# Replacing residues in an antibody Fv against a DUF669 protein

The antibody covered a stretch of beta strands and a neighboring helix on a DUF669 domain-containing protein from Bacillales, a surface that mixed charged side chains with exposed aromatic rings. Nothing here was measured in a laboratory; all structures and binding effects were predicted by computation.

Target sequence: MAIKLNLNQEVKEAPQQIKAGEYEVTATNFDTKVVGDKNVISFEYEIRDDVEQEFQGRKIFQDDFFCTEKALWKIENASIAAGFTEEESEFEKYTEWAKAFLNKKLRLVVKYEEANNGKEYLRVKYYNKSRVAPPAPVDIDESELPF

Starting Fv: VH: EVQLVQSGAEVKKPGASVKVSCKASGYSFDDGFMYWVRQAPGQGLEWIGEIYTNSGGTNFNEKFKSRATLTVDTSTSTAYLELSSLRSEDTAVYYCARWEDFDYWGQGTLVTVSS VL: DIQMTQSPSSLSASVGDRVTITCKASQNVVSVLAWFQQKPGKAPKGLIRSASTLDSGVPSRFSGSGSGTDFTLTISSLQPEDFATYYCQQDLLTPDTFGQGTKVEIK

Here is the predicted structure of the unmutated complex.
């Protein structure tokens, strides 16, 4: 079978990398994992498409929250930024916190780090309150979470 | 309480290396950034680099990248800065710091480079 | 590299004065701008992150504003303990860079 190439077009550009910056996001998903002997909740965010900003709809992956008392500072920062109330300040399990954080809206500062293998990874650096009026709350019923 | 405790002052000759330690306590060391900043006498602050303590991933000021190494030992909650090929202009106080969610700085380590 | 230019380089002020320090970035840093205070012989101390967020334990007389390239630190009523050197810093783009400092002196 012969092939026919269209050589009269510009070379297609690769998708532009998400730039380091500040973005309005939704916390859209999480997974649980074990690193060493510690439980970790790993969040994923989506750059909101209902806010005027670059990279709408793109994902920010692997924001890890260690489930230990010494690492609560990160959970606290994310919760304050997400607008948690005093009624949302106690949880029996870390995964109950994660369920409460799911679908929250906040403003992230993200920055690249170079790993030992030479690849760059986008990391969440700061959690800030959203500057956009909150939409109506969305209920999530996840009746069974691993921890 | 959070503490960052640095190793003691060093006197070095040009061309030598120095390794400054920064021992952390009172928080989870293995998730976050450790920053290294120096201040020459009478001068402002100069960022050397940073290390993400979970992965060992780094960013450097290009000025130092060929001479500086940042490492961590998570078993002792200690970060290290090693600077090689020292020159007299490397005389400075070297700080480790953490500032993302709460502001903590080591007490500083004076490194003097003189012939 | 992003240049951070502070104005003024130094100022003299009295207790109770309103003090304003500006910081200009050579390119857009969005809101990723911090302010630090340093007293002689001491490590720097963080005051403000993300342009306007006060660090824990920082008195409310300190405030920060701005985004993009133009930022301001304000001390609404200067106190004796506020005589120090102040630095702005961006840590969005590598390399992280500090302003040259603003020395706030008595009188």
């Amino acid at each position: 079978m012969a092939i026919k190439l269209n050589l009269n077009q510009e070379v297609k550009e690769a998708p532009q990398q998400i730039k380091a910056g500040e973005y309005e996001v939704t916390a859209t998903n999480f997974d649980t994992k074990v690193v060493g002997d510690k439980n970790v909740i790993s969040f994923e965010y989506e750059i909101r498409d209902d806010v005027e900003q670059e990279f709408q709809g793109r994902k920010i992956f692997q924001d890890d929250f260690f489930c230990t008392e010494k690492a609560l500072w990160k959970i606290e920062n994310a919760s304050i930024a997400a607008g948690f109330t005093e009624e949302e300040s106690e949880f029996e399990k870390y995964t109950e916190w994660a369920k409460a954080f799911l679908n929250k809206k906040l403003r992230l500062v993200v920055k690249y780090e170079e790993a030992n293998n030479g690849k760059e990874y986008l990391r969440v650096k700061y959690y800030n309150k959203s500057r956009v009026a909150p939409p109506a709350p969305v209920d999530i019923d996840e009746s069974e979470l691993p921890f | 309480e959070v503490q960052l405790v640095q190793s003691g002052a060093e006197v070095k000759k040009p061309g030598a290396s120095v390794k400054v330690s920064c021992k952390a306590s009172g928080y989870s060391f293995d998730d976050g950034f450790m920053y290294w900043v120096r201040q020459a006498p009478g001068q402002g602050l100069e960022w050397i680099g940073e290390i993400y303590t979970n992965s060992g991933g780094t960013n450097f000021n290009e000025k130092f990248k060929s001479r500086a190494t940042l490492t961590v030992d998570t078993s002792t909650s200690t970060a290290y800065l090693e600077l090689s090929s020292l020159r007299s202009e490397d005389t400075a106080v070297y700080y480790c710091a953490r500032w993302e969610d709460f502001d903590y700085w080591g007490q500083g380590t004076l490194v003097t480079v003189s012939s | 590299d992003i240049q951070m230019t502070q104005s003024p380089s130094s100022l003299s002020a009295s207790v109770g004065d309103r003090v304003t320090i500006t910081c200009k970035a050579s390119q857009n840093v969005v809101s990723v701008l911090a302010w630090f205070q340093q007293k002689p012989g001491k490590a720097p101390k963080g005051l403000i992150r993300s342009a306007s967020t006060l660090d824990s334990g920082v008195p409310s007389r300190f405030s920060g504003s701005g985004s993009g390239t133009d930022f301001t630190l304000t001390i609404s009523s200067l106190q004796p303990e506020d005589f120090a050197t102040y630095y702005c810093q961006q840590d969005l783009l590598t390399p992280d860079t500090f302003g040259q400092g603003t020395k706030v002196e008595i009188k």

Antibody residues carry the prefix HC (heavy chain) or LC (light chain) and are numbered sequentially along each chain; unprefixed residues belong to the target. Each mutant was built on and compared with the reference, the best design up to that point.

## 1. HC Glu50, LC Leu93 and LC Asp96

The first mutant combined HC p.Glu50Leu, LC p.Leu93Trp and LC p.Asp96Ser. Both acids had formed salt bridges with Lys111, while the leucine grazed Ala20.

The calculation strongly disfavored it, and the starting design remained the reference. No reliable bound arrangement emerged, so new contacts could not be read. Depriving Lys111 of its counter-charges was a plausible cause.

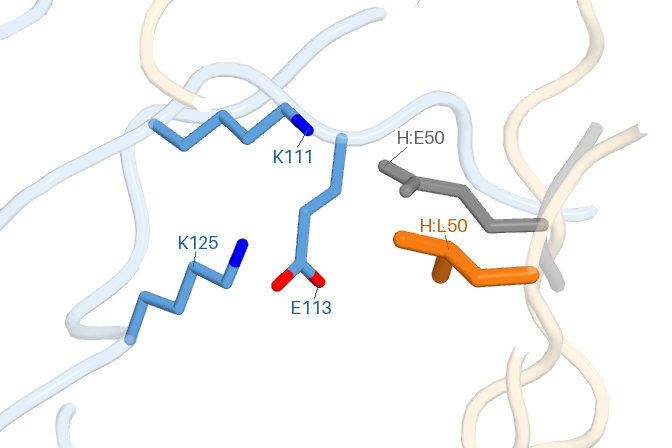
HC p.Glu50Leu near Lys111, Glu113 and Lys125, with the old side chain gray, the new one orange and target residues blue. These views use one predicted model apiece and draw its polar contacts as dashes; the text goes by what most predictions agree on, which may be fewer bonds.

## 2. HC Asp31 and LC Val30

HC p.Asp31Asn changed a CDR-H1 residue resting on Phe66, and LC p.Val30Phe a CDR-L1 residue against Glu22.

Computed binding went up, and both replacements entered the reference. The asparagine kept Phe66 and hydrogen-bonded to the Asp64 backbone, while the phenylalanine covered Gly21 as well as Glu22. An amide can donate a hydrogen bond where a carboxylate cannot, and glycine leaves room for a ring, so either could have helped.

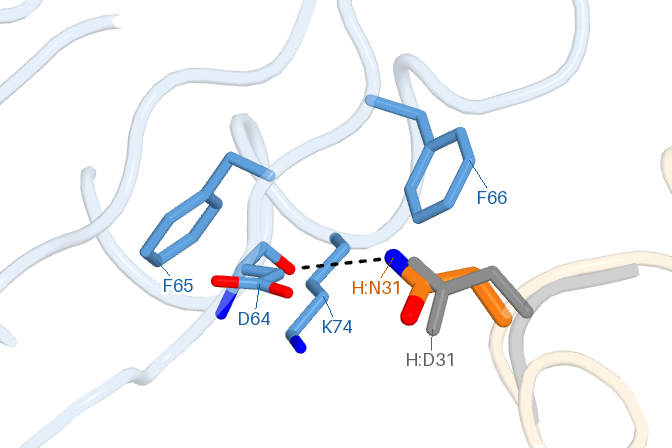
HC p.Asp31Asn beside Asp64, Phe65, Phe66 and Lys74.

## 3. HC Trp99 and HC Asp101

In CDR-H3, HC p.Trp99Phe and HC p.Asp101Ile replaced residues that had hydrogen-bonded to Tyr126 and Asn77, respectively.

This mutant came out ahead in the prediction and became the reference. The phenylalanine lay against Tyr126 and the isoleucine against Trp73, while HC Glu100 gained contacts with Trp73 and Asn77. Nonpolar packing apparently suited these target rings better than the former hydrogen bonds had.

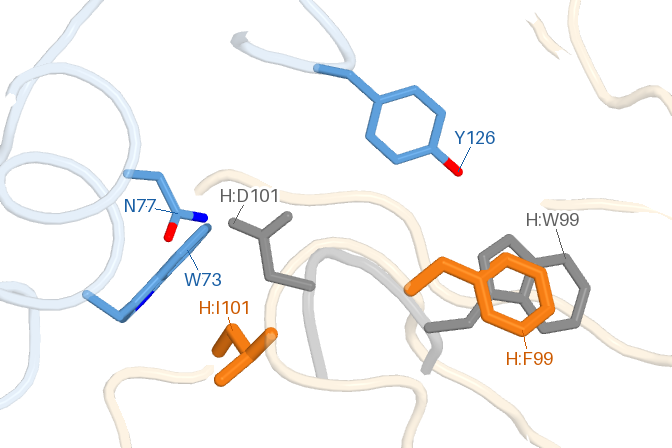
HC p.Asp101Ile and HC p.Trp99Phe with Trp73, Asn77 and Tyr126.

## 4. HC Asp30 and LC Leu93

HC p.Asp30Gly was paired with LC p.Leu93Arg. The original residues had only brushed Trp73 and Ala20, respectively.

Predicted affinity was lower, and neither was kept. The glycine remained marginal and the arginine found no lasting partner. HC Ile101 slipped from Trp73 to Asn77, and HC Glu100 lost its backbone bond to Asn77, hinting at an indirect effect on CDR-H3.

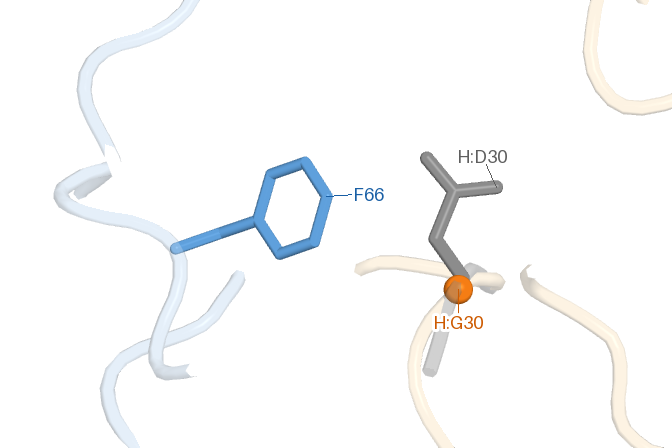
HC p.Asp30Gly with Phe66.

## 5. HC Ser28 and HC Phe33

HC p.Ser28Gly altered a residue that leaned on Lys70 and bonded to it backbone to backbone. HC p.Phe33Trp enlarged a ring lying on Arg123 and Lys125.

The calculation favored the pair, which was carried forward. The tryptophan spanned Glu113 and Arg123, perhaps offering these long side chains a broader platform. The glycine hardly met the target, but nearby HC Tyr27 gained a hydrogen bond to Glu76 and HC Asp30 a salt bridge to Lys70.

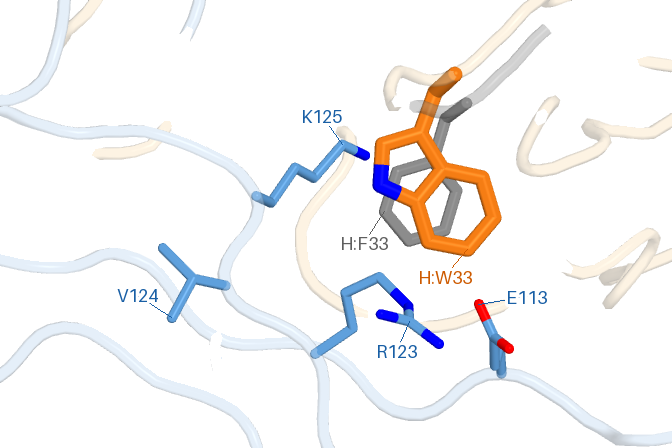
HC p.Phe33Trp with Glu113, Arg123, Val124 and Lys125.

## 6. HC Phe102 and LC Val29

HC p.Phe102Asp and LC p.Val29Ile changed residues that had no persistent target contact in the reference.

Computed binding was essentially unchanged, and the reference stood. Neither new side chain engaged the target, which probably explained the tolerance despite some shuffling of CDR-H3 contacts.

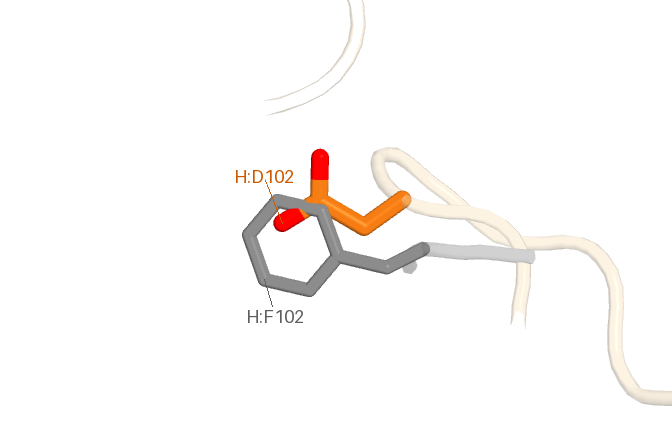
HC p.Phe102Asp, with no target residue near enough to be drawn.

## 7. HC Asn54, HC Asp103 and LC Thr53

This mutant carried HC p.Asn54Pro, HC p.Asp103Phe and LC p.Thr53Ser. Only the asparagine had a regular partner, Phe66.

It came out level in the prediction and was not adopted. None of the new residues held a contact. HC Trp33 gained Lys125 and HC Tyr52 gained Glu113, possibly offsetting CDR-H1's lost bonds to Lys70 and Glu76.

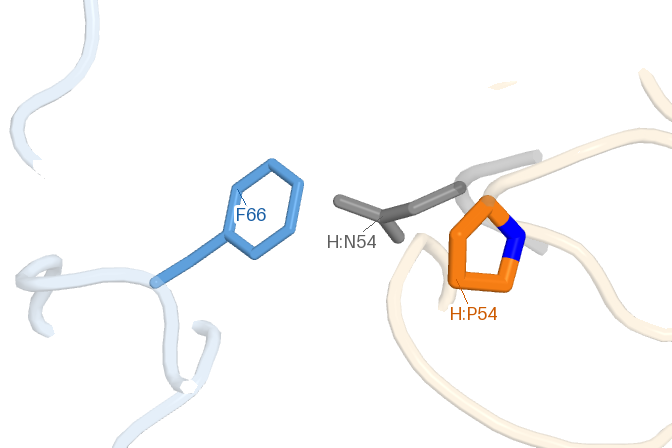
HC p.Asn54Pro near Phe66.

## 8. HC Phe99 and LC Asp91

HC p.Phe99Leu removed a ring from Tyr126. LC p.Asp91Asn neutralized a CDR-L3 residue that had salt-bridged Lys125, hydrogen-bonded to Tyr126, and made backbone bonds with Lys111 and Lys125.

Predicted affinity was much lower, so both were dropped. The leucine scarcely reached Tyr126. The asparagine held Tyr126 but lost the salt bridge and the Lys111 bond. Lost charge pairing, poorer packing or both were probably responsible.

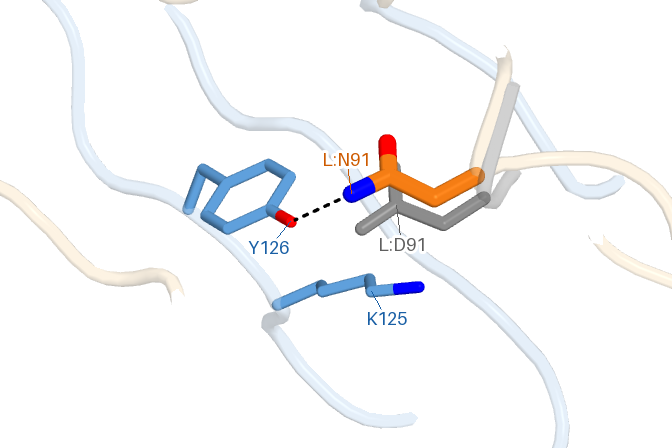
LC p.Asp91Asn beside Lys125 and Tyr126.

## 9. HC Asn59 and LC Leu92

HC p.Asn59Tyr replaced a CDR-H2 residue bonded to the Tyr112 backbone, and LC p.Leu92Met one seated on Ala20 and Gly21.

The mutant fell far behind in the prediction and was set aside. The methionine kept the same partners and the tyrosine added Glu113. However, HC Glu50 lost its Lys111 salt bridge, and HC Trp33 and HC Tyr52 left Arg123. The added contacts may have come at the cost of more valuable ones.

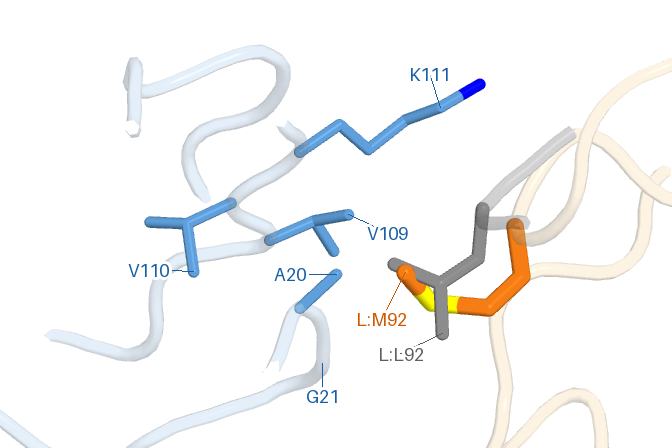
LC p.Leu92Met among Ala20, Gly21, Val109, Val110 and Lys111.

## 10. HC Gly28 and LC Leu93

HC p.Gly28Met added a side chain at the fringe of Lys70 and Trp73, while LC p.Leu93Gly removed one that skimmed Ala20 and Lys111.

Computed binding went down, leaving the reference in place. Both new residues stayed peripheral, but HC Tyr27 lost Trp73 and Glu76, suggesting that CDR-H1 sat less well against the helix.

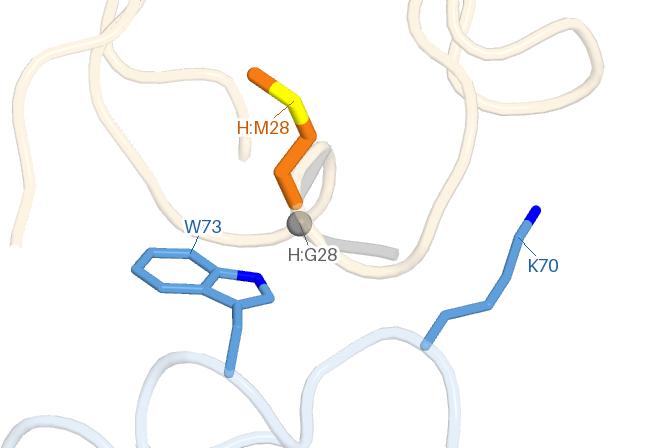
HC p.Gly28Met near Lys70 and Trp73.

## 11. HC Ile101 and LC Asp91

HC p.Ile101Leu changed the branching of a side chain on Trp73. LC p.Asp91Glu lengthened the acid that engaged Lys111, Lys125 and Tyr126.

The calculation disfavored this mutant by a wide margin, and it was discarded. The leucine touched Asn77 instead of Trp73. The glutamate, like the earlier asparagine, lost the Lys125 salt bridge and the Lys111 bond, suggesting that this position needed the right length as well as charge.

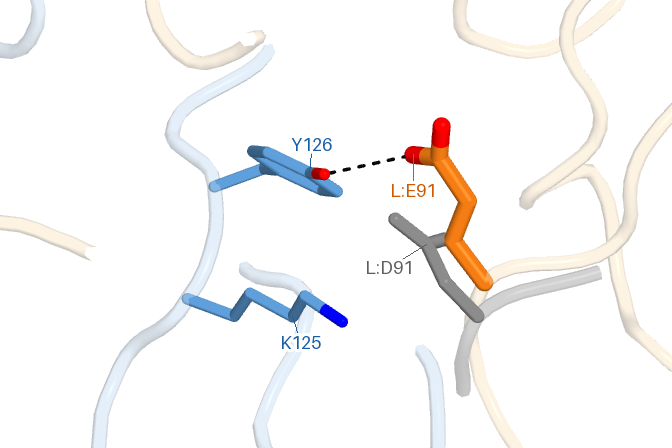
LC p.Asp91Glu beside Lys125 and Tyr126.

## 12. HC Phe29, HC Tyr35 and HC Tyr52

HC p.Phe29Ser, HC p.Tyr35Asp and HC p.Tyr52Trp came together. The phenylalanine had grazed Lys70, HC Tyr35 had packed against and hydrogen-bonded to Lys125, and HC Tyr52 had contacted Lys74 and Arg123.

Predicted affinity was lower, and none was retained. The serine stayed marginal, and the aspartate, probably too short, made no lasting contact. The new tryptophan lay on Glu113, while Arg123 lost its aromatic cover, another possible cost.

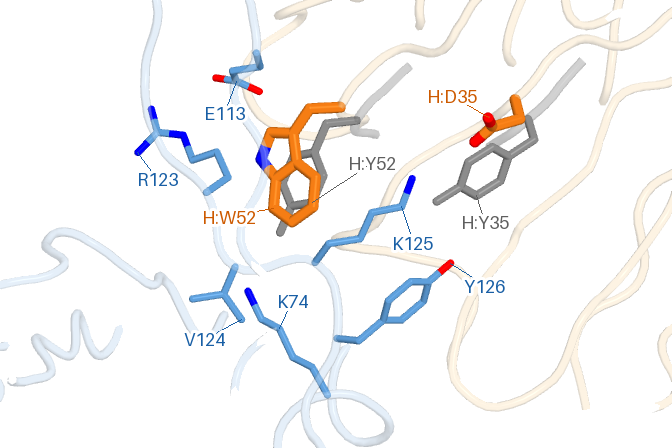
HC p.Tyr52Trp and HC p.Tyr35Asp with Lys74, Glu113, Arg123, Lys125 and Tyr126.

## 13. HC Phe99 and LC Asp96

HC p.Phe99Leu, at the Tyr126 contact, was now paired with LC p.Asp96Tyr, at a salt bridge to Lys111.

Computed binding went down sharply, and the reference was kept. The leucine again only brushed Tyr126, and the tyrosine offered Lys111 a hydrogen bond without a counter-charge. Either could have contributed, since the leucine was never tested alone.

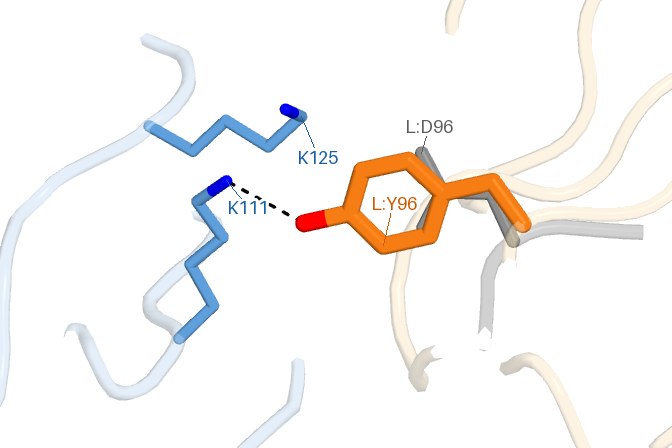
LC p.Asp96Tyr near Lys111 and Lys125.

## 14. HC Phe29, HC Thr53 and HC Asn54

HC p.Phe29Leu, HC p.Thr53Leu and HC p.Asn54Pro replaced, respectively, a faint contact with Lys70, a residue with no regular partner, and a contact with Phe66.

The mutant came out ahead in the prediction, and all three joined the reference. Direct contacts did not explain this, as none of the new residues held one. The loops may have resettled: HC Asp30 traded Lys70 for Lys38, HC Asn31 bonded to Lys74, and HC Trp33 gained Lys125. The proline had also appeared in neutral mutant 7, so it could not be credited by itself.

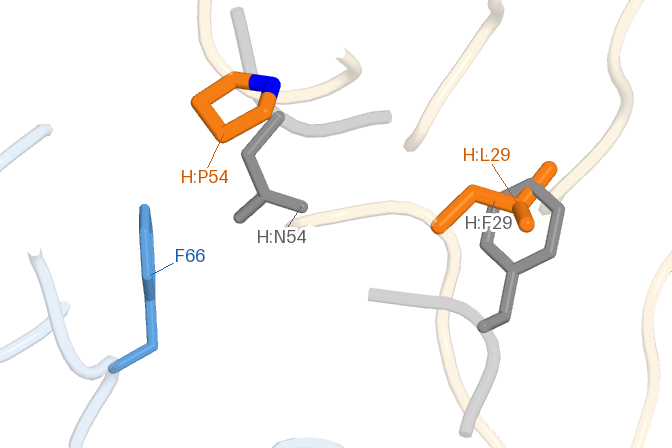
HC p.Asn54Pro and HC p.Phe29Leu with Phe66.

## 15. HC Tyr52 and LC Phe30

HC p.Tyr52Ser removed a ring from Glu113 and Arg123, and LC p.Phe30Leu removed one from Gly21 and Glu22.

Predicted affinity was far lower, so both rings stayed. The serine hydrogen-bonded to Glu113 and the leucine kept the same partners, but Arg123 lost both HC Tyr52 and HC Trp33. As in mutants 9 and 12, uncovering that arginine may have been costly.

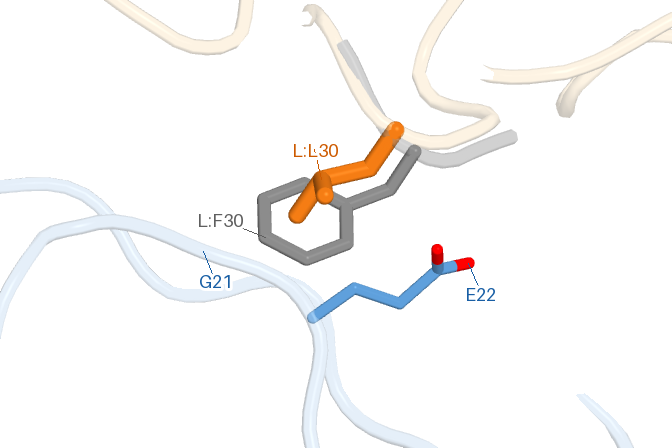
LC p.Phe30Leu against Gly21 and Glu22.

## 16. HC Thr58 and LC Leu92

HC p.Thr58Tyr enlarged a residue whose backbone paired with that of Glu114. LC p.Leu92Trp enlarged the one on Ala20 and Gly21.

The calculation heavily disfavored the combination, which went no further. Both positions kept their contacts, and the tyrosine also packed against Glu114. Yet LC Phe30 lost Gly21 and Glu22, possibly crowded out by the tryptophan.

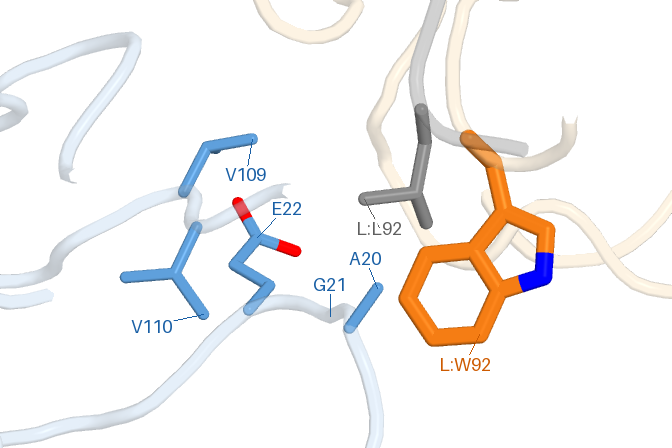
LC p.Leu92Trp among Ala20, Gly21, Glu22, Val109 and Val110.

## 17. HC Glu100 and LC Asp96

HC p.Glu100Arg reversed the charge of a residue touching Trp73, Asn77 and Tyr126. LC p.Asp96Gly removed an acid paired with Lys111.

This mutant came out behind in the prediction and was not kept. The arginine retained only Tyr126, the glycine had no stable contact, and HC Ile101 left Trp73. LC Asp91 picked up a salt bridge to Lys111, perhaps cushioning the loss.

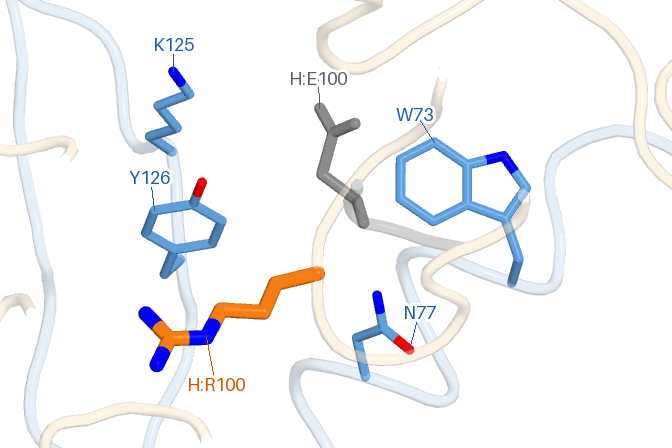
HC p.Glu100Arg with Trp73, Asn77, Lys125 and Tyr126.

## The resulting design and what the target preferred

Mutant 14 was the best overall, with a confidently modelled interface and predicted affinity far above the start. It carried the replacements from mutants 2, 3, 5 and 14.

Final Fv: VH: EVQLVQSGAEVKKPGASVKVSCKASGYGLDNGWMYWVRQAPGQGLEWIGEIYLPSGGTNFNEKFKSRATLTVDTSTSTAYLELSSLRSEDTAVYYCARFEIFDYWGQGTLVTVSS VL: DIQMTQSPSSLSASVGDRVTITCKASQNVFSVLAWFQQKPGKAPKGLIRSASTLDSGVPSRFSGSGSGTDFTLTISSLQPEDFATYYCQQDLLTPDTFGQGTKVEIK

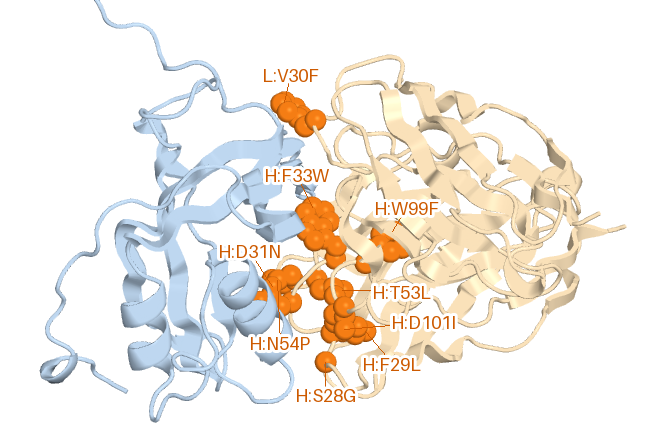
The whole final complex, with the target pale blue, the Fv pale orange and side chains differing from the start as orange spheres.

Because replacements always came in groups, the preferences of single positions remained inferences. The predictions favored acids facing Lys111 and Lys125, namely HC Glu50, LC Asp91 and LC Asp96. Every mutant that altered one fell behind, even when aspartate merely became glutamate.

Around these acids, the predictions favored well-fitted packing: HC Trp33 and HC Tyr52 over Glu113 and Arg123, HC Tyr35 on Lys125, HC Phe99 on Tyr126, HC Ile101 on Trp73, and LC Phe30 beside LC Leu92 on the patch from Ala20 to Glu22. At the edges, HC Asn31 and HC Asn59 supplied small amides that bonded to the target backbone.

The changes to avoid, by these calculations, were stripping the lysines of their counter-charges, trading interface rings for smaller side chains, uncovering Arg123, and adding bulk that displaced a neighbor's contacts.